Student: The target is a nuclear transport factor 2 family protein from Gammaproteobacteria.

Target sequence: MDESHCRHLIEHYLQAYNRFDIDAMLAVLAHNVRFENHSGGQLTMVTEGIDAFGELARQSAPLFREREQRLLELIFKDGVVLASIGWRGVFAQDIPDGPGAGTELALQGHSEFAFEDGRIVRIVDRS

Starting nanobody: EVQLLESGGGEVQPGGSLRLSCAASGFTFSSYKMSWYRQAPGKQREWVSTIFVSGSTDYAESVKGRFTISRDNAKNTLYLQMSSLRAEDTAVYYCAKPVVGPFSPPGSDYDYWGQGTLVTVKP

Modelled complex:
């Protein structure tokens, strides 16, 4: 799959994320998609398969009234795409012992994307 | 709805042992790292231990060698085996699950918390 197609799938995914469109996010994922989150070099969260990913996405979306993954840079290497991401969110509700509703959080991180049969098959978020 | 129910606290003599449990529901337990925190009277809540999805573990310096974190993914249960207990271990112990989504910046501690279980080490 060429770089233009990879870029298109990633941009579609991020745009769907930003507009809270879970079904559109799932539309570009393989049925066997694997999601990983790493923080400080440690694996903090994993889902296997599109149903588990969809459940994560639906549980996570209501936490925010605004969210954005802004694409900063893409690097294409060996069939994998590394994306630099600026993330921003505004909480929709109070977090126990944490930020109150309306609080903005911003961070930067990286996402690795792998592809199979014209779909995203692996997403690895690192921060 | 995320629910975390700690149990197993109580009174114990110095040098004694206790095993804490945390029953988890409302999320896919095996998908997340899980942590224990504690709060002594008049003090800030402090991190005790974390078990990661890989099974690797990490501990606060004050409890290394005395406490062991573990999990049973089939039972959706987190454990803390405490031994060689000291008066300074007296605290309410809390089970914690991450709140924030796919990006968790270093130092982010936004978690769902249980009600806690009290551990009292007698003088």
């Amino acid at each position: 799959m060429d770089e233009s197609h990879c870029r298109h799938l990633i941009e579609h995914y991020l745009q769907a994320y930003n507009r809270f469109d879970i079904d559109a996010m799932l539309a570009v994922l393989a049925h066997n998609v694997r999601f990983e989150n790493h923080s400080g070099g440690q694996l903090t969260m994993v889902t296997e398969g599109i149903d588990a990913f969809g459940e994560l996405a639906r549980q996570s979306a209501p936490l925010f009234r605004e969210r954005e993954q802004r694409l900063l840079e893409l690097i294409f290497k060996d069939g994998v795409v590394l994306a630099s991401i600026g993330w921003r969110g505004v909480f929709a509700q109070d977090i126990p012992d944490g930020p109150g509703a309306g609080t903005e959080l911003a961070l930067q991180g990286h996402s690795e994307f792998a592809f199979e049969d014209g779909r995203i098959v692996r997403i690895v978020d690192r921060s | 709805e995320v629910q975390l129910l700690e149990s197993g606290g109580g009174e114990v003599q110095p040098g004694g042992s206790l095993r804490l449990s945390c029953a988890a529901s409302g999320f896919t337990f095996s998908s997340y790292k899980m942590s224990w925190y504690r709060q002594a009277p008049g003090k800030q809540r402090e991190w005790v231990s974390t078990i990661f999805v890989s099974g690797s573990t990490d501990y606060a310096e004050s409890v290394k060698g005395r406490f062991t974190i573990s999990r049973d993914n089939a039972k959706n249960t987190l454990y803390l085996q405490m031994s060689s207990l000291r008066a300074e271990d007296t605290a309410v112990y809390y089970c914690a699950k991450p709140v924030v989504g796919p990006f968790s910046p270093p130092g982010s501690d936004y978690d769902y918390w249980g009600q806690g279980t009290l551990v009292t080490v007698k003088p």

All structures and binding changes here are computed predictions, not laboratory measurements.

What does K33Q/P105G do in the first round?

Tutor: It ranks far worse, so the starting design stays the baseline. There, binder Lys33 in CDR1 lies against target Thr44, their backbones hydrogen bonded, while Pro105 in CDR3 touches target Leu107. The variant cannot be placed reliably. Glycine may loosen CDR3, but either mutation could be responsible.

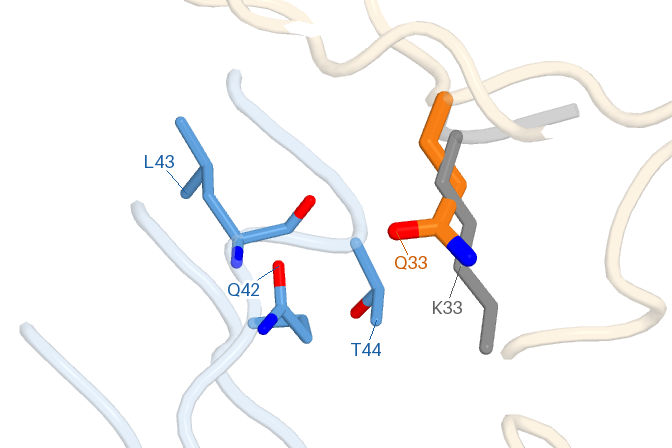
K33Q beside target Gln42, Leu43 and Thr44, with the old side chain gray, the new one orange and target residues blue. Only one of the repeated predictions is pictured each time, with dashes for its possible hydrogen bonds; the text counts only contacts that most of the models share.

Student: What about G26R/Y32Q/F52S/V53F?

Tutor: Predicted affinity is much lower, and the baseline stands. Binder Tyr32 normally rests on target Met45, Phe52 on target Gln42 and Thr44, and Val53 along the target strand from Leu43 to Val46. Binder Gly26 only grazes target Gln59. With the mutations, no dependable pose emerges, perhaps because two aromatic contacts with that strand are removed.

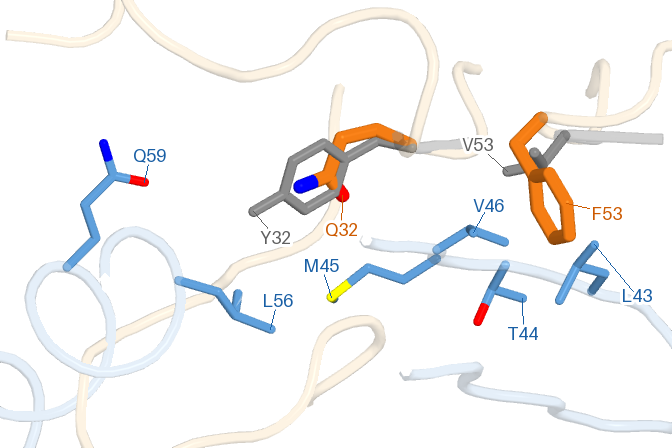
V53F and Y32Q, laid onto the earlier pose, near target Leu43 to Val46, Leu56 and Gln59.

Student: And F52Y alone?

Tutor: The ranking is essentially unchanged, so the baseline keeps Phe52. Either ring at this CDR2 position sits against target Gln42 and Thr44, suggesting that the extra hydroxyl is tolerated but adds little.

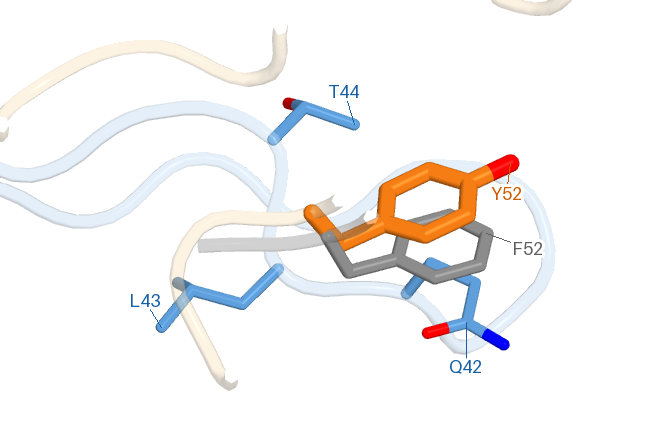
F52Y beside target Gln42, Leu43 and Thr44.

Student: How does F103L/Y110F fare in CDR3?

Tutor: It is less likely to bind, by the model, and is dropped. Binder Phe103 nestles among target Gln69, Ile85, Trp87, Gly109 and Asp125. Leucine instead meets target Phe53 and Ala57, its backbone hydrogen bonding to target Tyr17. Binder Phe110 keeps tyrosine's contacts with target Ile95, Gly98 and Pro99 and adds Phe91. Losing the ring at 103 is a plausible cause, though the mutations are not separated.

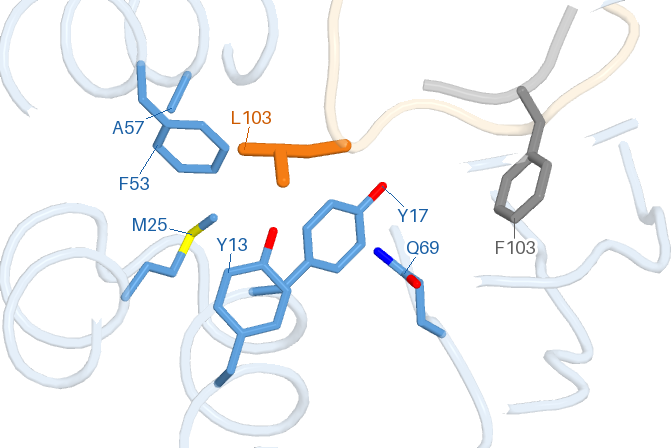
F103L, with the old binder laid onto the new pose, near target Tyr17, Phe53, Ala57 and Gln69.

Student: What happens with S31Y/D111N?

Tutor: This ranks better and becomes the baseline. Binder Tyr31 keeps the backbone pairing with target Val46. It gives up serine's additional hydrogen bond there, but lies against target Val46, Thr47 and Ala52. Binder residue 111 only brushes target Pro96 either way, so the ring's broader coverage may explain the gain, although removing a charge could also matter.

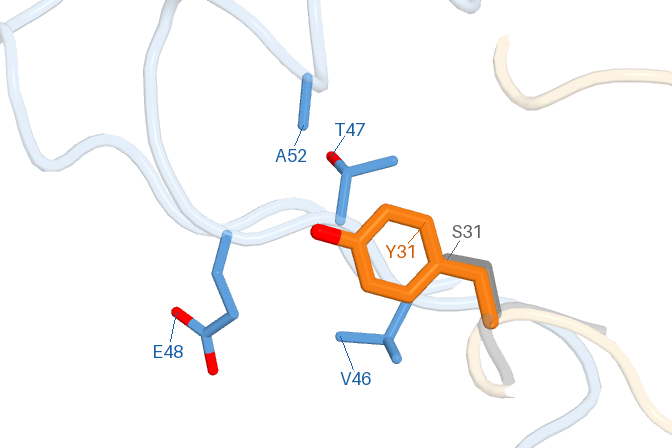
S31Y beside target Val46, Thr47, Glu48 and Ala52.

Student: What comes of K33G/N111F?

Tutor: By the model, binding is far less likely, and neither mutation is kept. The baseline's Lys33 pairs with target Thr44, while its Asn111 hardly reaches target Pro96. The variant has no trustworthy placement. Glycine can still make backbone hydrogen bonds, so any harm from it may come from lost side-chain packing or added flexibility.

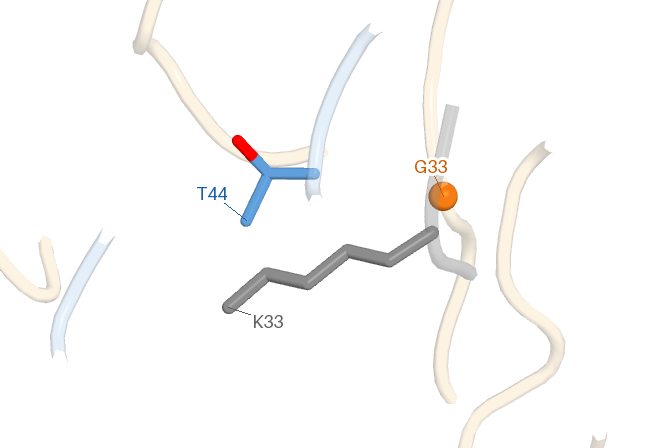
K33G beside target Thr44.

Student: And the round with F52R/V99L/S104N/P106G?

Tutor: It ranks far worse, leaving the baseline as it is. Binder Arg52 keeps the contact with target Gln42 but loses Thr44. Nearby, hydrogen bonds from binder Val53 to target Leu43 and binder Ser56 to target Gln42 disappear. In CDR3, Leu99 reaches target Ile95 as well as Leu63, while positions 104 and 106 still make little or no contact. A weaker CDR2 fit or a floppier CDR3 could account for the drop.

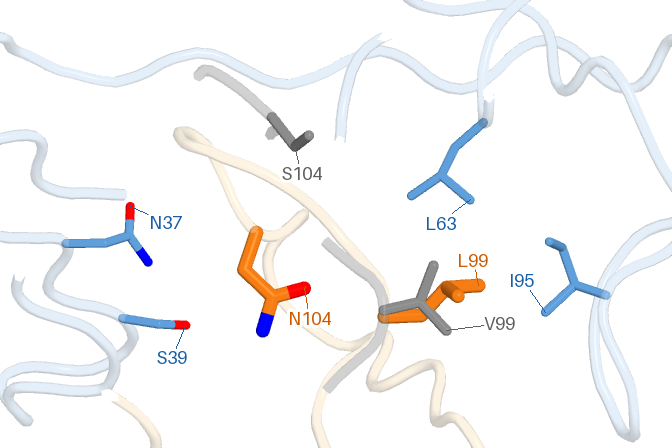
S104N and V99L, with the old binder laid onto the new pose, near target Asn37, Ser39, Leu63 and Ile95.

Student: How about Y31D/V53S?

Tutor: Predicted affinity falls sharply, so both are discarded. In the baseline, Tyr31 covers target Val46, Thr47 and Ala52, and Val53 pairs with and leans on target Leu43. The model cannot settle on a pose for the variant. Small polar side chains probably replace that packing poorly.

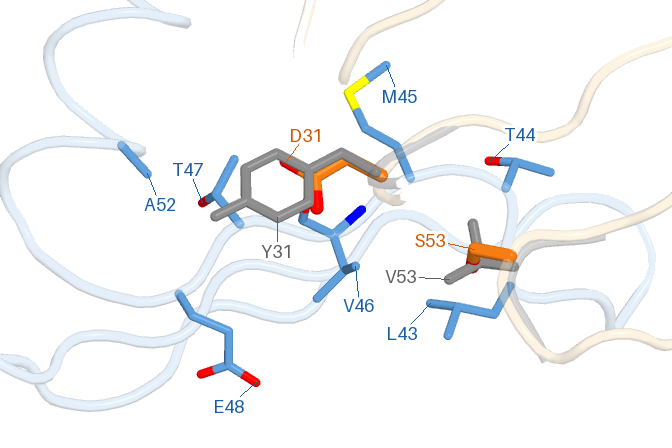
Y31D and V53S, laid onto the earlier pose, along target Leu43 to Glu48 and Ala52.

Student: What does S104W do?

Tutor: Predicted affinity is higher, making this the new baseline. Binder Ser104 has no consistent partner, whereas tryptophan reaches target Leu63, Phe64 and Phe91. Binder Pro102 also gains target Ala57. Covering this hydrophobic patch with a large ring apparently outweighs losing binder Val53's backbone bond to target Leu43 and binder Val99's packing against target Leu63.

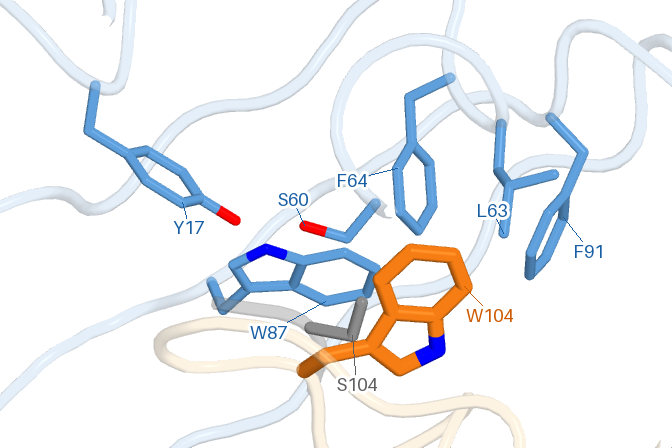
S104W among target Ser60, Leu63, Phe64, Trp87 and Phe91.

Student: And K33P/W104S?

Tutor: That pair ranks far worse and is not carried forward. It removes binder Trp104 from the hydrophobic patch, and no reliable pose remains. Since the previous baseline docks with Ser104, Pro33 is the likely reason the pose is lost. Proline lacks an amide hydrogen and restricts the backbone, which could spoil pairing with target Thr44, besides removing lysine's packing.

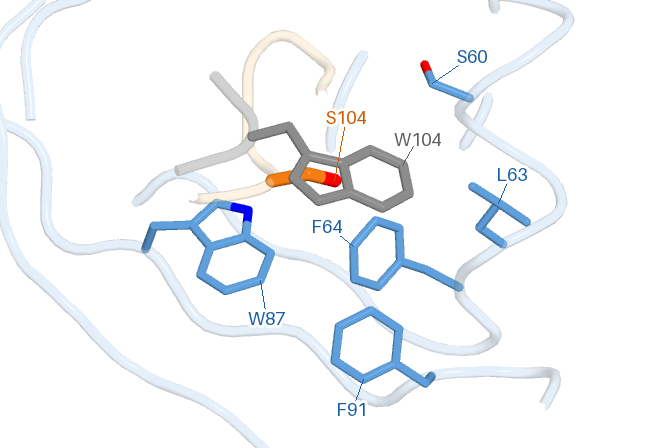
W104S, laid onto the earlier pose, near target Leu63, Phe64, Trp87 and Phe91.

Student: Where does Y31T/Y32F/G101K/P106N land?

Tutor: It is much less likely to bind, by the model, so the baseline holds. Binder Thr31 retains target Val46 and Thr47 but loses Ala52, while binder Phe32 adds target Leu56 to Met45. In CDR3, Lys101 meets target Phe91 where glycine made only glancing contacts, and Asn106 trades proline's contact with target Leu107 for a hydrogen bond to target Ser39. The pose shifts, pulling binder Pro102 off target Phe53, Leu56 and Ala57. The new contacts seemingly cannot compensate.

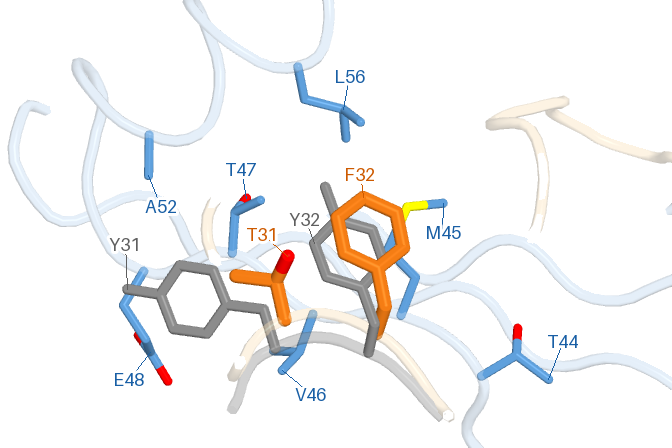
Y31T and Y32F near target Thr44 to Glu48, Ala52 and Leu56.

Student: What about Y31S/V53S/P102K/F103L?

Tutor: Predicted affinity is far lower, and none is kept. Both binder serines make backbone bonds to the target strand, but the pose moves. Binder Lys102 leaves the target helix around Leu56 for Phe35 and Met45, binder Leu103 abandons the pocket by target Trp87, and binder Trp104 loses target Leu63 and Phe64. This suggests a disrupted CDR3 fit, without singling out one mutation.

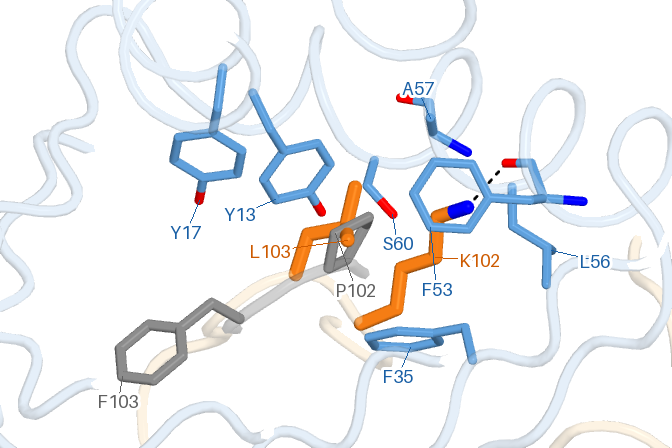
F103L and P102K near target Tyr17, Phe35, Phe53, Leu56 and Ala57.

Student: How does F103Y compare?

Tutor: It ranks worse, so the baseline retains Phe103. Tyrosine occupies the same pocket and adds a hydrogen bond to the backbone of target Gly109, but loses target His110. The contacts alone hardly explain the result. Burying a hydroxyl may cost more than the new bond returns.

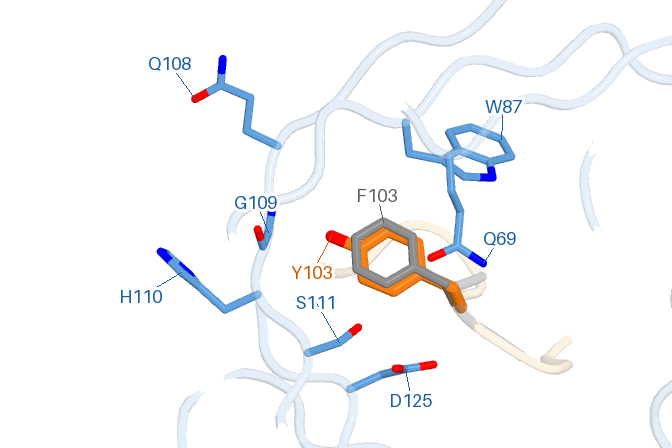
F103Y among target Gln69, Trp87, Gly109, His110 and Asp125.

Student: What happens with F52Y/V53I/D58Y/V99L?

Tutor: The model finds it more likely to bind, and it becomes the baseline. In CDR2, Tyr52 adds target Thr44 to Gln42, Ile53 extends from target Leu43 to Thr44 and Met45, and Tyr58 hydrogen bonds to target Gln42, where aspartate had no steady partner. Binder Leu99 rests on target Leu63 and Ile95, whereas valine only skimmed Leu63. Binder Tyr31 also gains target Glu48. Larger side chains plausibly fill out the interface, but the credit belongs to the set.

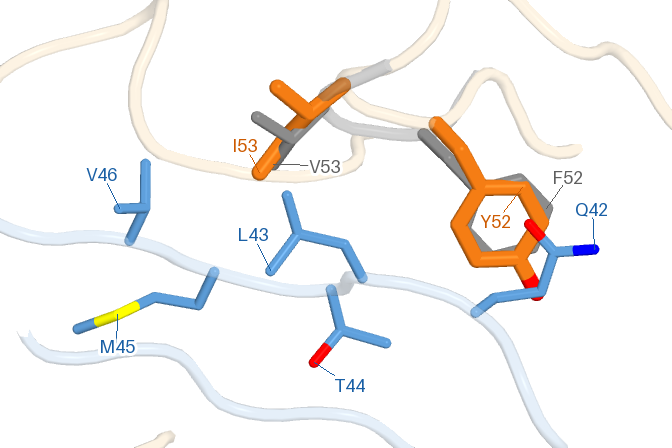
V53I and F52Y along target Gln42 to Val46.

Student: And P102F?

Tutor: Predicted affinity is lower, so binder Pro102 stays. Phenylalanine keeps target Phe53, Leu56 and Ala57 and adds Tyr17, Met25 and Phe35. However, packing is lost between binder Tyr31 and target Glu48, and between binder Pro105 and target Phe64. Compact, rigid proline may hold the loop in a shape that better suits the whole interface.

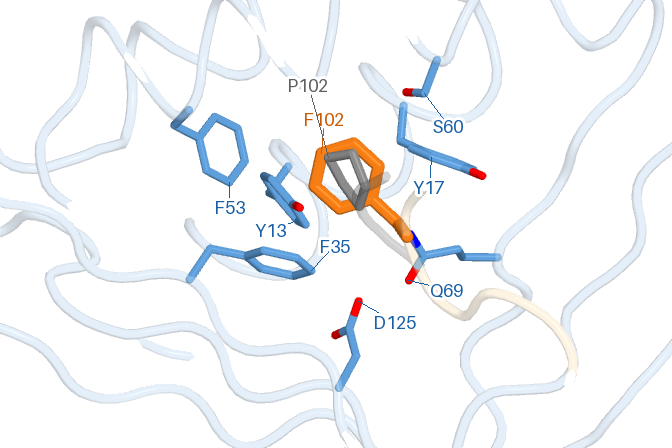
P102F near target Tyr13, Tyr17, Phe35 and Phe53.

Student: Which design is best overall?

Tutor: The one carrying S31Y/F52Y/V53I/D58Y/V99L/S104W/D111N. It ranks far better than the start, and its interface is predicted with confidence.

Its sequence: EVQLLESGGGEVQPGGSLRLSCAASGFTFSYYKMSWYRQAPGKQREWVSTIYISGSTYYAESVKGRFTISRDNAKNTLYLQMSSLRAEDTAVYYCAKPLVGPFWPPGSDYNYWGQGTLVTVKP

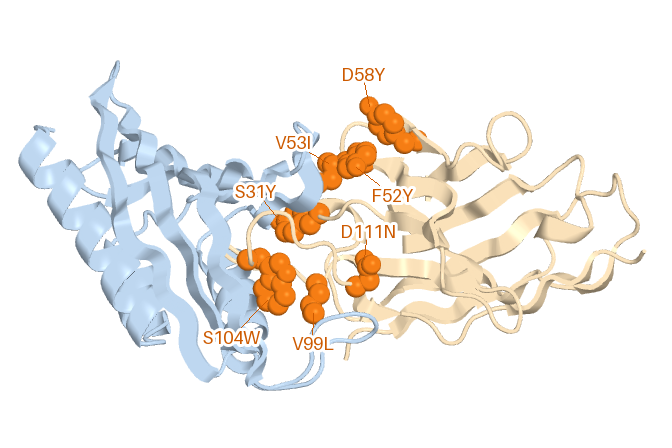
The final complex, with the target pale blue, the binder pale orange and side chains that differ from the start as orange spheres.

Student: So what does this target want from a binder?

Tutor: The predictions favor two areas of contact. Along the target strand from Gln42 to Glu48, binder Tyr31 and Lys33 supply backbone pairing and side-chain packing. They are supported by aromatic rings at binder positions 32 and 52, a branched hydrophobic residue at 53 and a hydrogen bond from Tyr58.

In CDR3, the predictions favor proline at 102 against the target helix, phenylalanine at 103 in the pocket by target Trp87, and tryptophan at 104 against target Leu63 and Phe64. Binder Leu99 and Tyr110 add hydrophobic cover around target Ile95.

They disfavor a hydroxyl on the binder's ring at 103, a bulky ring at 102 and proline at 33. Other replacements of Lys33, leucine at 103, serine at 53 and loss of Pro105 or Pro106 also look risky, though these appear only alongside other mutations.